# Review of a minibinder against a bacterial PIN-like domain-containing protein

Target sequence: MRVFLGPNNTKLPVELVTAMQGLGSRAEYIVLETPGSNALDFHIAYYLGALAAADPAGYFHIISKDTGFDPLIRHLRGRKTFAARLCINRRNAML

Starting binder, 64 residues: QSNSLILGAENGEIINSTKKVAKRIEKILRKYGIKVLPPDSEYVEISEKTALKIIIDIAKSLQQ

A model of the two together, with the target as the first chain:
């Protein structure tokens, strides 16, 4: 499970951290150096491509509200790799 | 506490799983009324607390 965090995310819930620790090497936090939704989306797209190439038989769920991933998901499905976007809009405390 | 104190921009997650685990993930999502969406579907807005619960439930399911 990969969790992508913008550079302004300074706090994580302890329960999430504990659950991620239980995954061992299957868990990774990817902390972005640059703020903004574009930087987040491009990092997600990069890692999705890399993970799918390394494990074409895997099942990939992307949690994002951004419909910009849908062409990539269609491309992966056309290559017989399961991919689906979960449309969840999380409202974070900003500023 | 889980009072939604995440500061910053929107977050995203990638879950790489097996077919068996993928079915459990979809069952968890149905519990919260969330569907796997086709490319042109609108998103569902939920509270940050609920979104965190879903992600934690999925992470715990992956441990099994």
């Amino acid at each position: 499970m990969r969790v992508f965090l913008g550079p302004n995310n300074t706090k994580l819930p302890v329960e999430l951290v504990t659950a991620m620790q239980g995954l061992g090497s299957r868990a990774e936090y990817i902390v972005l150096e640059t703020p903004g939704s574009n930087a987040l989306d491009f990092h997600i797209a990069y890692y999705l491509g890399a993970l799918a190439a390394a494990d074409p038989a895997g099942y990939f769920h992307i949690i994002s509200k951004d419909t910009g991933f849908d062409p990539l998901i269609r491309h992966l499905r056309g290559r017989k790799t399961f991919a689906a976007r979960l449309c969840i809009n999380r409202r974070n405390a900003m500023l | 506490q889980s009072n939604s104190l995440i500061l910053g921009a929107e977050n995203g997650e990638i879950i790489n799983s097996t077919k068996k685990v993928a079915k459990r993930i979809e069952k968890i999502l149905r519990k919260y009324g969330i569907k796997v969406l086709p490319p042109d579907s609108e998103y569902v807005e939920i509270s940050e607390k609920t979104a965190l619960k879903i992600i934690i439930d999925i992470a715990k399911s992956l441990q099994q």

The site combined target strands with neighbouring helices. The binder's first strand paired with the target backbone at Arg2 and Phe4 on one side and Tyr59, His61 and Ile63 on the other. Its first helix lay over target Tyr59 and His61, its middle segment ran along target Leu86 to Asn89, and its second helix covered target Met1 and the surface from Pro13 to Leu23.

All structures and outcomes here were computed, and none of these binders was made or assayed. Each design mutated the incumbent, the best binder up to that point.

## 1. L62D

Binder Leu62, in the second helix, rested on target Met1 and Leu23 and made a backbone hydrogen bond to Arg26. Introducing L62D kept predicted affinity about the same, and the incumbent stayed. Asp62 lost Met1, retained the other contacts and added a salt bridge to Arg26, which may have offset the lost packing.

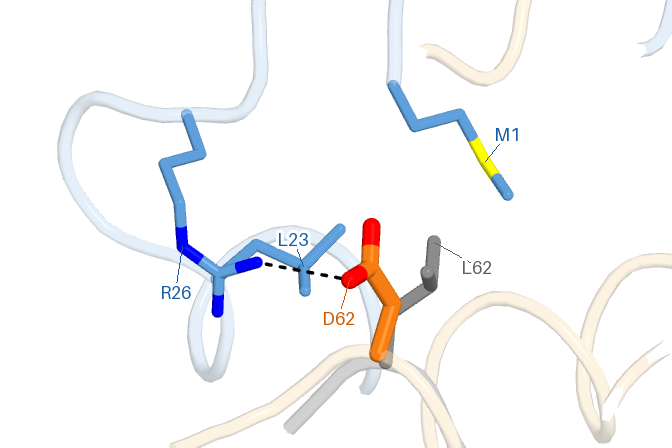
L62D near target Met1, Leu23 and Arg26, with the old side chain gray, the new one orange and target residues blue. The close-ups each come from a single predicted structure, whose polar contacts are dashed; the discussion ignores those that don't recur across predictions.

## 2. L7T

Binder Leu7 sat in a loop without a lasting target contact. The predicted effect of L7T on binding was an improvement, and the mutation was carried forward. Thr7 hydrogen-bonded to target Asn9 through both backbone and side chain, while binder Glu10 gained a hydrogen bond to the backbone of target Gly36. A small hydroxyl-bearing residue probably suited this polar loop in that pose.

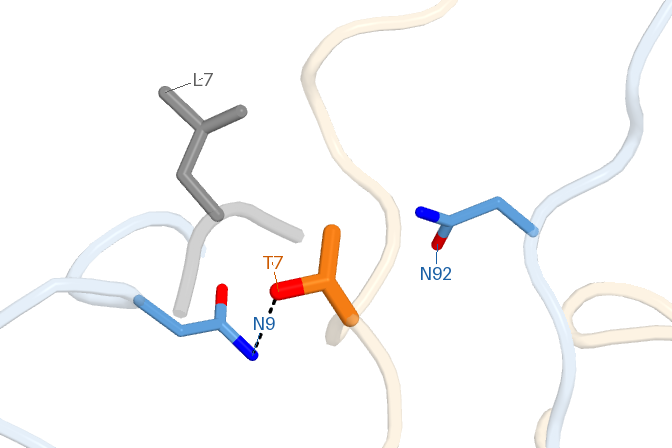
L7T near target Asn9 and Asn92, with the old binder laid onto the new pose.

## 3. E13V

Binder Glu13, in the first strand, touched target Val3 and Ile63, paired with the Ile63 backbone and formed a salt bridge with Arg90. Predicted affinity after E13V stood above that of the incumbent, which this design replaced. Val13 kept the backbone pairing and packed against target Met1 and Val3. Valine favors strands and nonpolar surroundings, which plausibly outweighed losing the salt bridge. Elsewhere, binder Glu48 gained a salt bridge to target Lys65, and binder Val44 lost its backbone pairing with target Cys87 and Asn89.

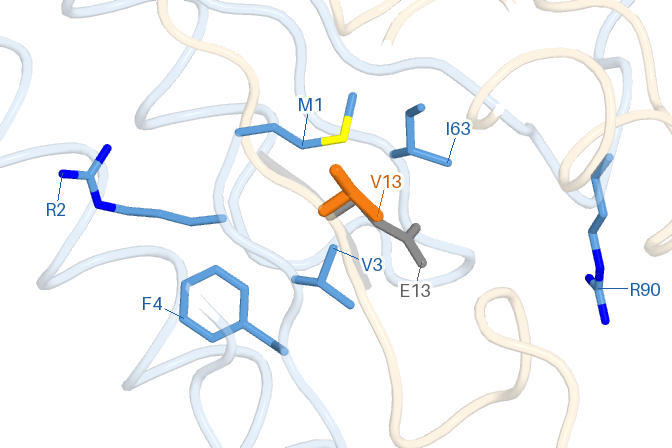
E13V among target Met1, Val3, Ile63 and Arg90.

## 4. N11A+Y43P

Binder Asn11, in the first strand, hydrogen-bonded to target Asn9 and the Gly6 backbone, while binder Tyr43, in the second, only grazed target Arg85 and Arg91. Relative to the incumbent, N11A+Y43P gave an equivalent predicted binder and was not kept. Ala11 lost those hydrogen bonds and brushed target Phe4, Leu5 and Leu40, and Pro43 settled against target Cys87. Either both positions mattered little in this pose or their effects cancelled.

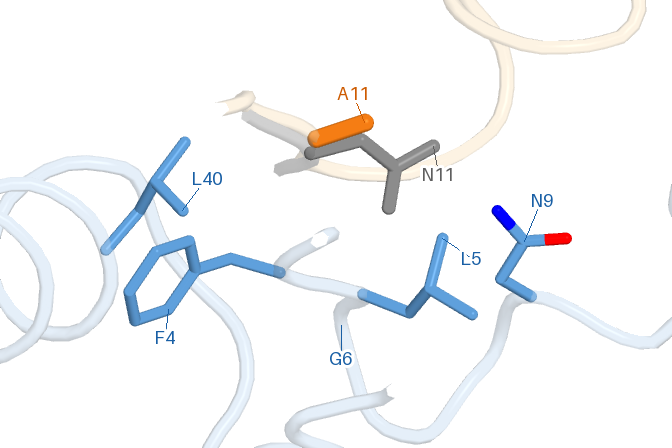
N11A near target Phe4, Leu5, Gly6, Asn9 and Leu40.

## 5. I14Y

Binder Ile14, in the first strand, paired with the backbone of target Arg2 and nestled among Phe4, Ile44, Tyr47, Leu48 and Ile62. With I14Y, affinity was expected to decrease, so isoleucine stayed. Tyr14 kept the pairing but traded target Ile44 and Tyr47 for packing against Arg2, Leu51 and Phe60. The larger, polar-tipped ring probably fitted this hydrophobic pocket less well.

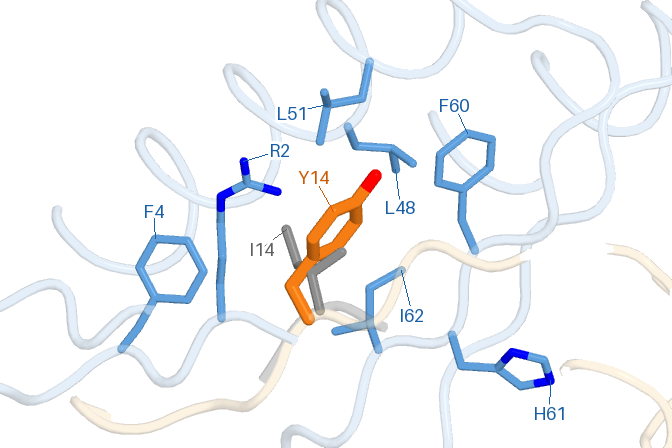
I14Y among target Arg2, Phe4, Leu48, Leu51, Phe60 and Ile62.

## 6. T7L

Binder Thr7 had by now left target Asn9 and only skimmed Lys65. Introducing the reversion T7L left predicted affinity about unchanged, and the incumbent retained threonine. Leu7 leaned on target Ile88, while binder Glu48 lost its salt bridge to target Lys65. Threonine's earlier advantage apparently depended on a loop placement that had not survived E13V.

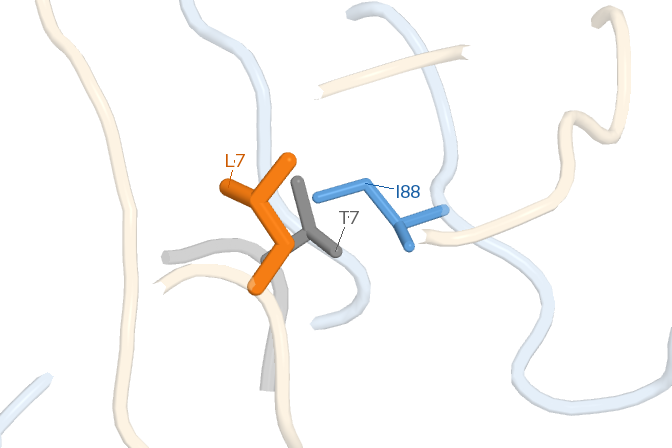
T7L beside target Ile88.

## 7. V44Q+I46V

In the loop after the binder's second strand, Val44 lightly touched target Ile88, and Ile46 had similarly faint contact with target Cys87 and Ile88. The computed effect of V44Q+I46V on binding was an improvement, making this the incumbent. Val46 packed against target Leu86 and paired with the backbones of Cys87 and Asn89, whereas Gln44 remained peripheral. Binder Asp40 and Ser41 also reached target Arg77. Better seating of the whole segment was the likely cause, although neither mutation was tried alone.

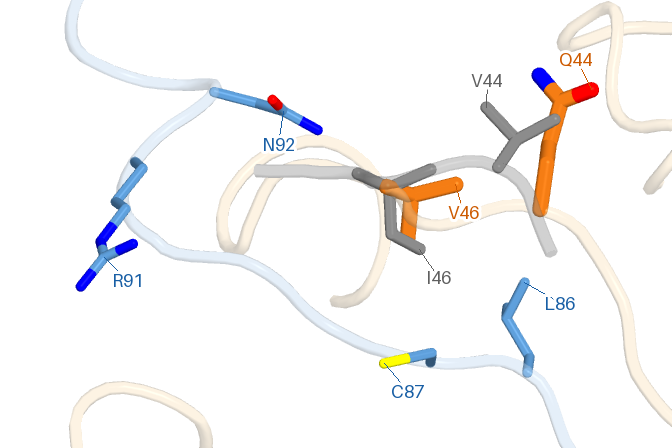
V44Q+I46V near target Leu86, Cys87, Arg91 and Asn92.

## 8. I25F

Binder Ile25, in the first helix, lay against target His61. Predicted affinity after I25F stood far below that of the incumbent, and the mutation was dropped. Phe25 still touched His61, but binder Glu26 lost its hydrogen bond to that histidine, and binder Asp40 and Ser41 left target Arg77. The bulky ring may have displaced its neighbours.

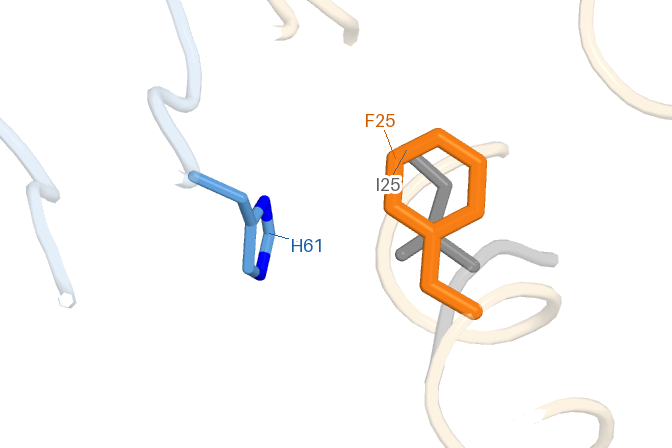
I25F beside target His61.

## 9. S17I

Binder Ser17, at the end of the first strand, paired with target Tyr59 and also hydrogen-bonded to its backbone through the hydroxyl. Relative to the incumbent, S17I gave a much poorer predicted binder and was discarded. Ile17 kept the pairing and packed against Tyr59, but could not replace the hydroxyl's bond. That loss probably contributed, as did separating binder Val13 from target Met1 and breaking the bond from binder Glu26 to target His61.

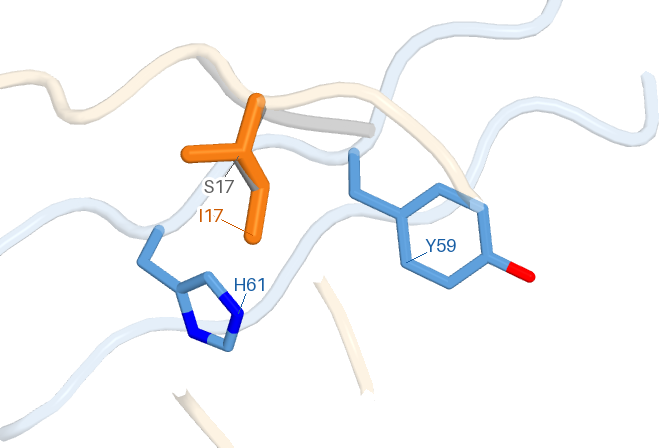
S17I near target Tyr59 and His61.

## 10. S41E+Y43P

Binder Ser41 and Tyr43, in the second strand, both now paired with the backbone of target Arg85. Ser41 also touched target Arg77, and Tyr43 covered target His61, Ala84 and Leu86. With S41E+Y43P, affinity was predicted to fall, and the incumbent stood. Glu41 made no stable contact, and Pro43 touched target Arg85 and Cys87 without pairing. The strand seemed to have loosened, though this design could not apportion the blame.

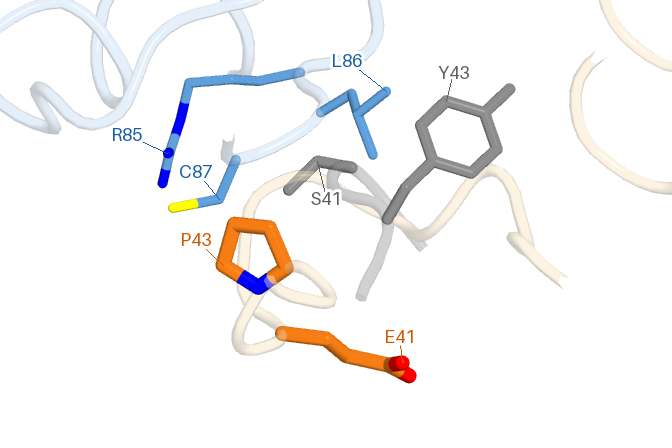
S41E+Y43P near target Arg85, Leu86 and Cys87, with the old binder superimposed on the new pose.

## 11. I15L

Binder Ile15, in the first strand, contacted target Met1 and His61 and paired with the His61 backbone. Introducing I15L lowered predicted affinity, so it was not adopted. Leu15 kept the same partners, leaving the result without a clear local explanation. Leucine's weaker strand preference may have mattered, and contacts from binder Val13 to target Met1 and from binder Asp40 and Ser41 to target Arg77 disappeared.

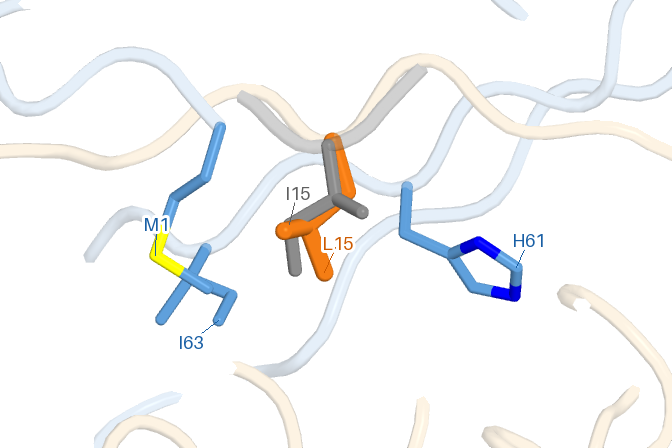
I15L among target Met1, His61 and Ile63.

## 12. S41E

Binder Ser41 sat against target Arg77 and paired with Arg85. The modelled effect of S41E alone was a reduction in binding, and serine stayed. Glu41 again found no steady partner despite the nearby arginines. Binder Glu42 lost its salt bridge to target Arg85, and binder Tyr43 left target His61. A small residue was probably needed for the strand to approach closely.

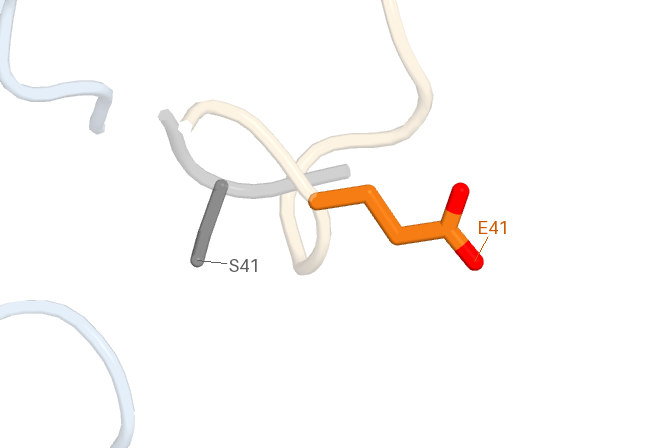
S41E with the old binder laid onto the new pose and no target residue close enough to draw.

## 13. N3D+I14Y

Binder Asn3, in the opening loop, had no persistent contact, while binder Ile14 occupied the pocket of target Phe4, Ile44, Tyr47 and Leu48. Computed affinity after N3D+I14Y stood far below that of the incumbent, and neither mutation was kept. Asp3 merely grazed target Lys11, Tyr14 again lost Ile44 and Tyr47, and binder Ile15 stopped packing against target His61. Tyrosine's poor fit probably recurred, but the larger drop could have reflected either N3D or the changed incumbent.

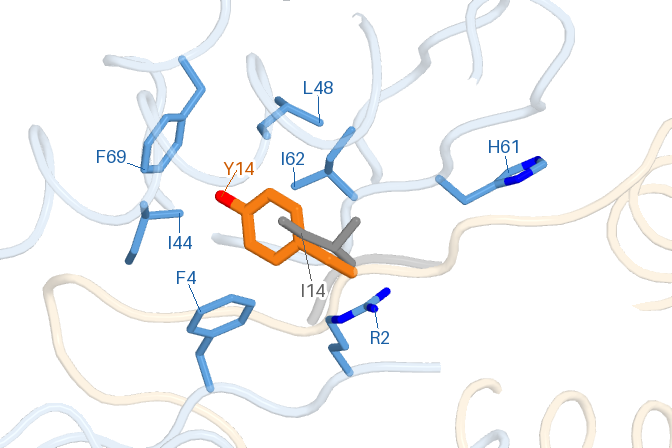
I14Y among target Arg2, Phe4, Ile44, Leu48 and Ile62.

## 14. Y43P

Binder Tyr43 lay across target His61, Ala84 and Leu86 and paired with Arg85. Relative to the incumbent, Y43P alone gave a poorer predicted binder and was set aside. Pro43 only brushed target Cys87. Proline lacks both the aromatic ring and a backbone amide hydrogen, which likely cost packing and pairing together. Its apparent tolerance in design 4 dated from a pose in which Tyr43 was hardly engaged.

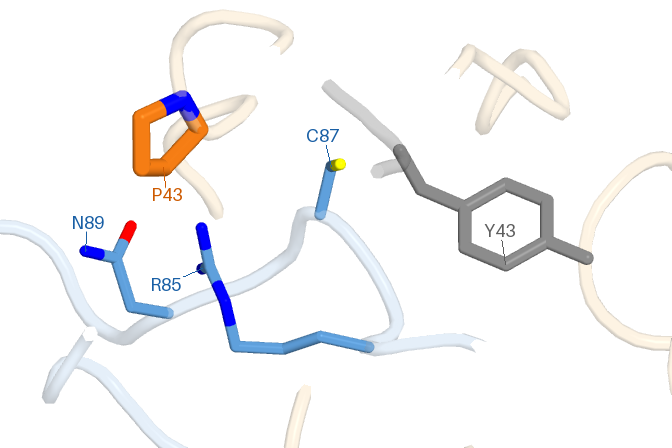
Y43P near target Arg85, Cys87 and Asn89, with the old binder overlaid on the new pose.

## 15. V13A

Binder Val13 packed against target Met1 and Val3 and paired with Ile63. With V13A, affinity was expected to decrease, and valine was retained. Ala13 kept the pairing and touched Ile63 but no longer reached Met1 or Val3. This suggested that valine had supplied useful bulk and strand preference beyond removing glutamate's charge.

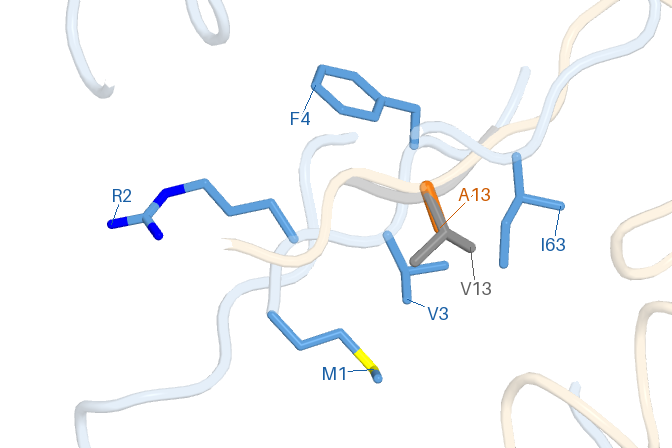
V13A among target Met1, Val3 and Ile63.

## 16. I56V

Binder Ile56, in the second helix, rested on target Glu15 and Leu16. Introducing I56V kept predicted affinity roughly level, and the incumbent remained. Val56 held both contacts, so the extra methyl group appeared dispensable.

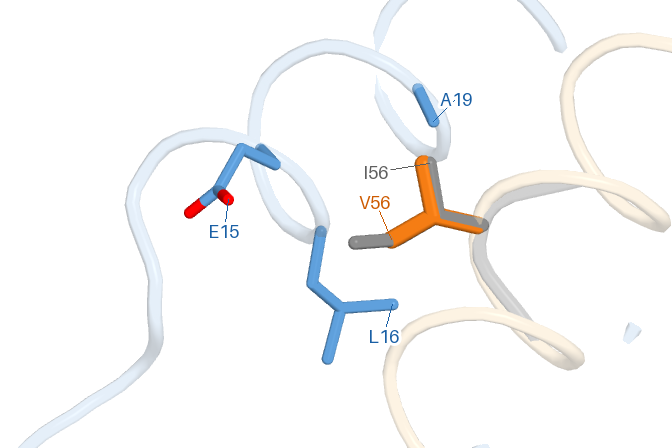
I56V near target Glu15, Leu16 and Ala19.

## The final design and what the target wants

The best design was design 7, carrying L7T+E13V+V44Q+I46V, and it was predicted to bind far better than the start, with a confidently modelled interface.

Final sequence: QSNSLITGAENGVIINSTKKVAKRIEKILRKYGIKVLPPDSEYQEVSEKTALKIIIDIAKSLQQ

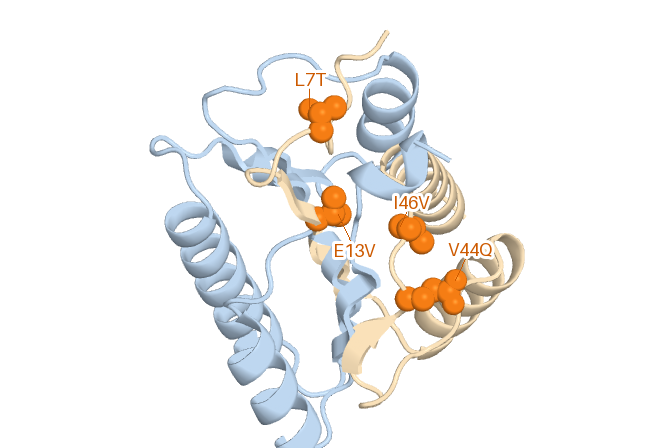
The final complex, with the target pale blue, the binder pale orange and side chains that differ from the start as orange spheres.

The predictions favored a first binder strand paired with the target on both edges, with beta-branched hydrophobic residues at its centre: Val13 against target Met1 and Val3, Ile14 in the pocket of target Phe4, Ile44, Tyr47 and Leu48, and Ile15 against target Met1 and His61. They also favored a small hydrogen-bonding serine at binder position 17 and isoleucine at 25. Along target Arg85 to Asn89, they preferred a closely paired binder segment with small Ser41, aromatic Tyr43 and the Gln44 and Val46 combination.

Binder positions 56 and 62 tolerated the substitutions tried, and the preference at 7 depended on the pose. The predictions argued against glutamate or alanine at 13, aromatic bulk at 14 or 25, leucine at 15, isoleucine at 17, glutamate at 41, and proline at 43 once that residue was paired with the target.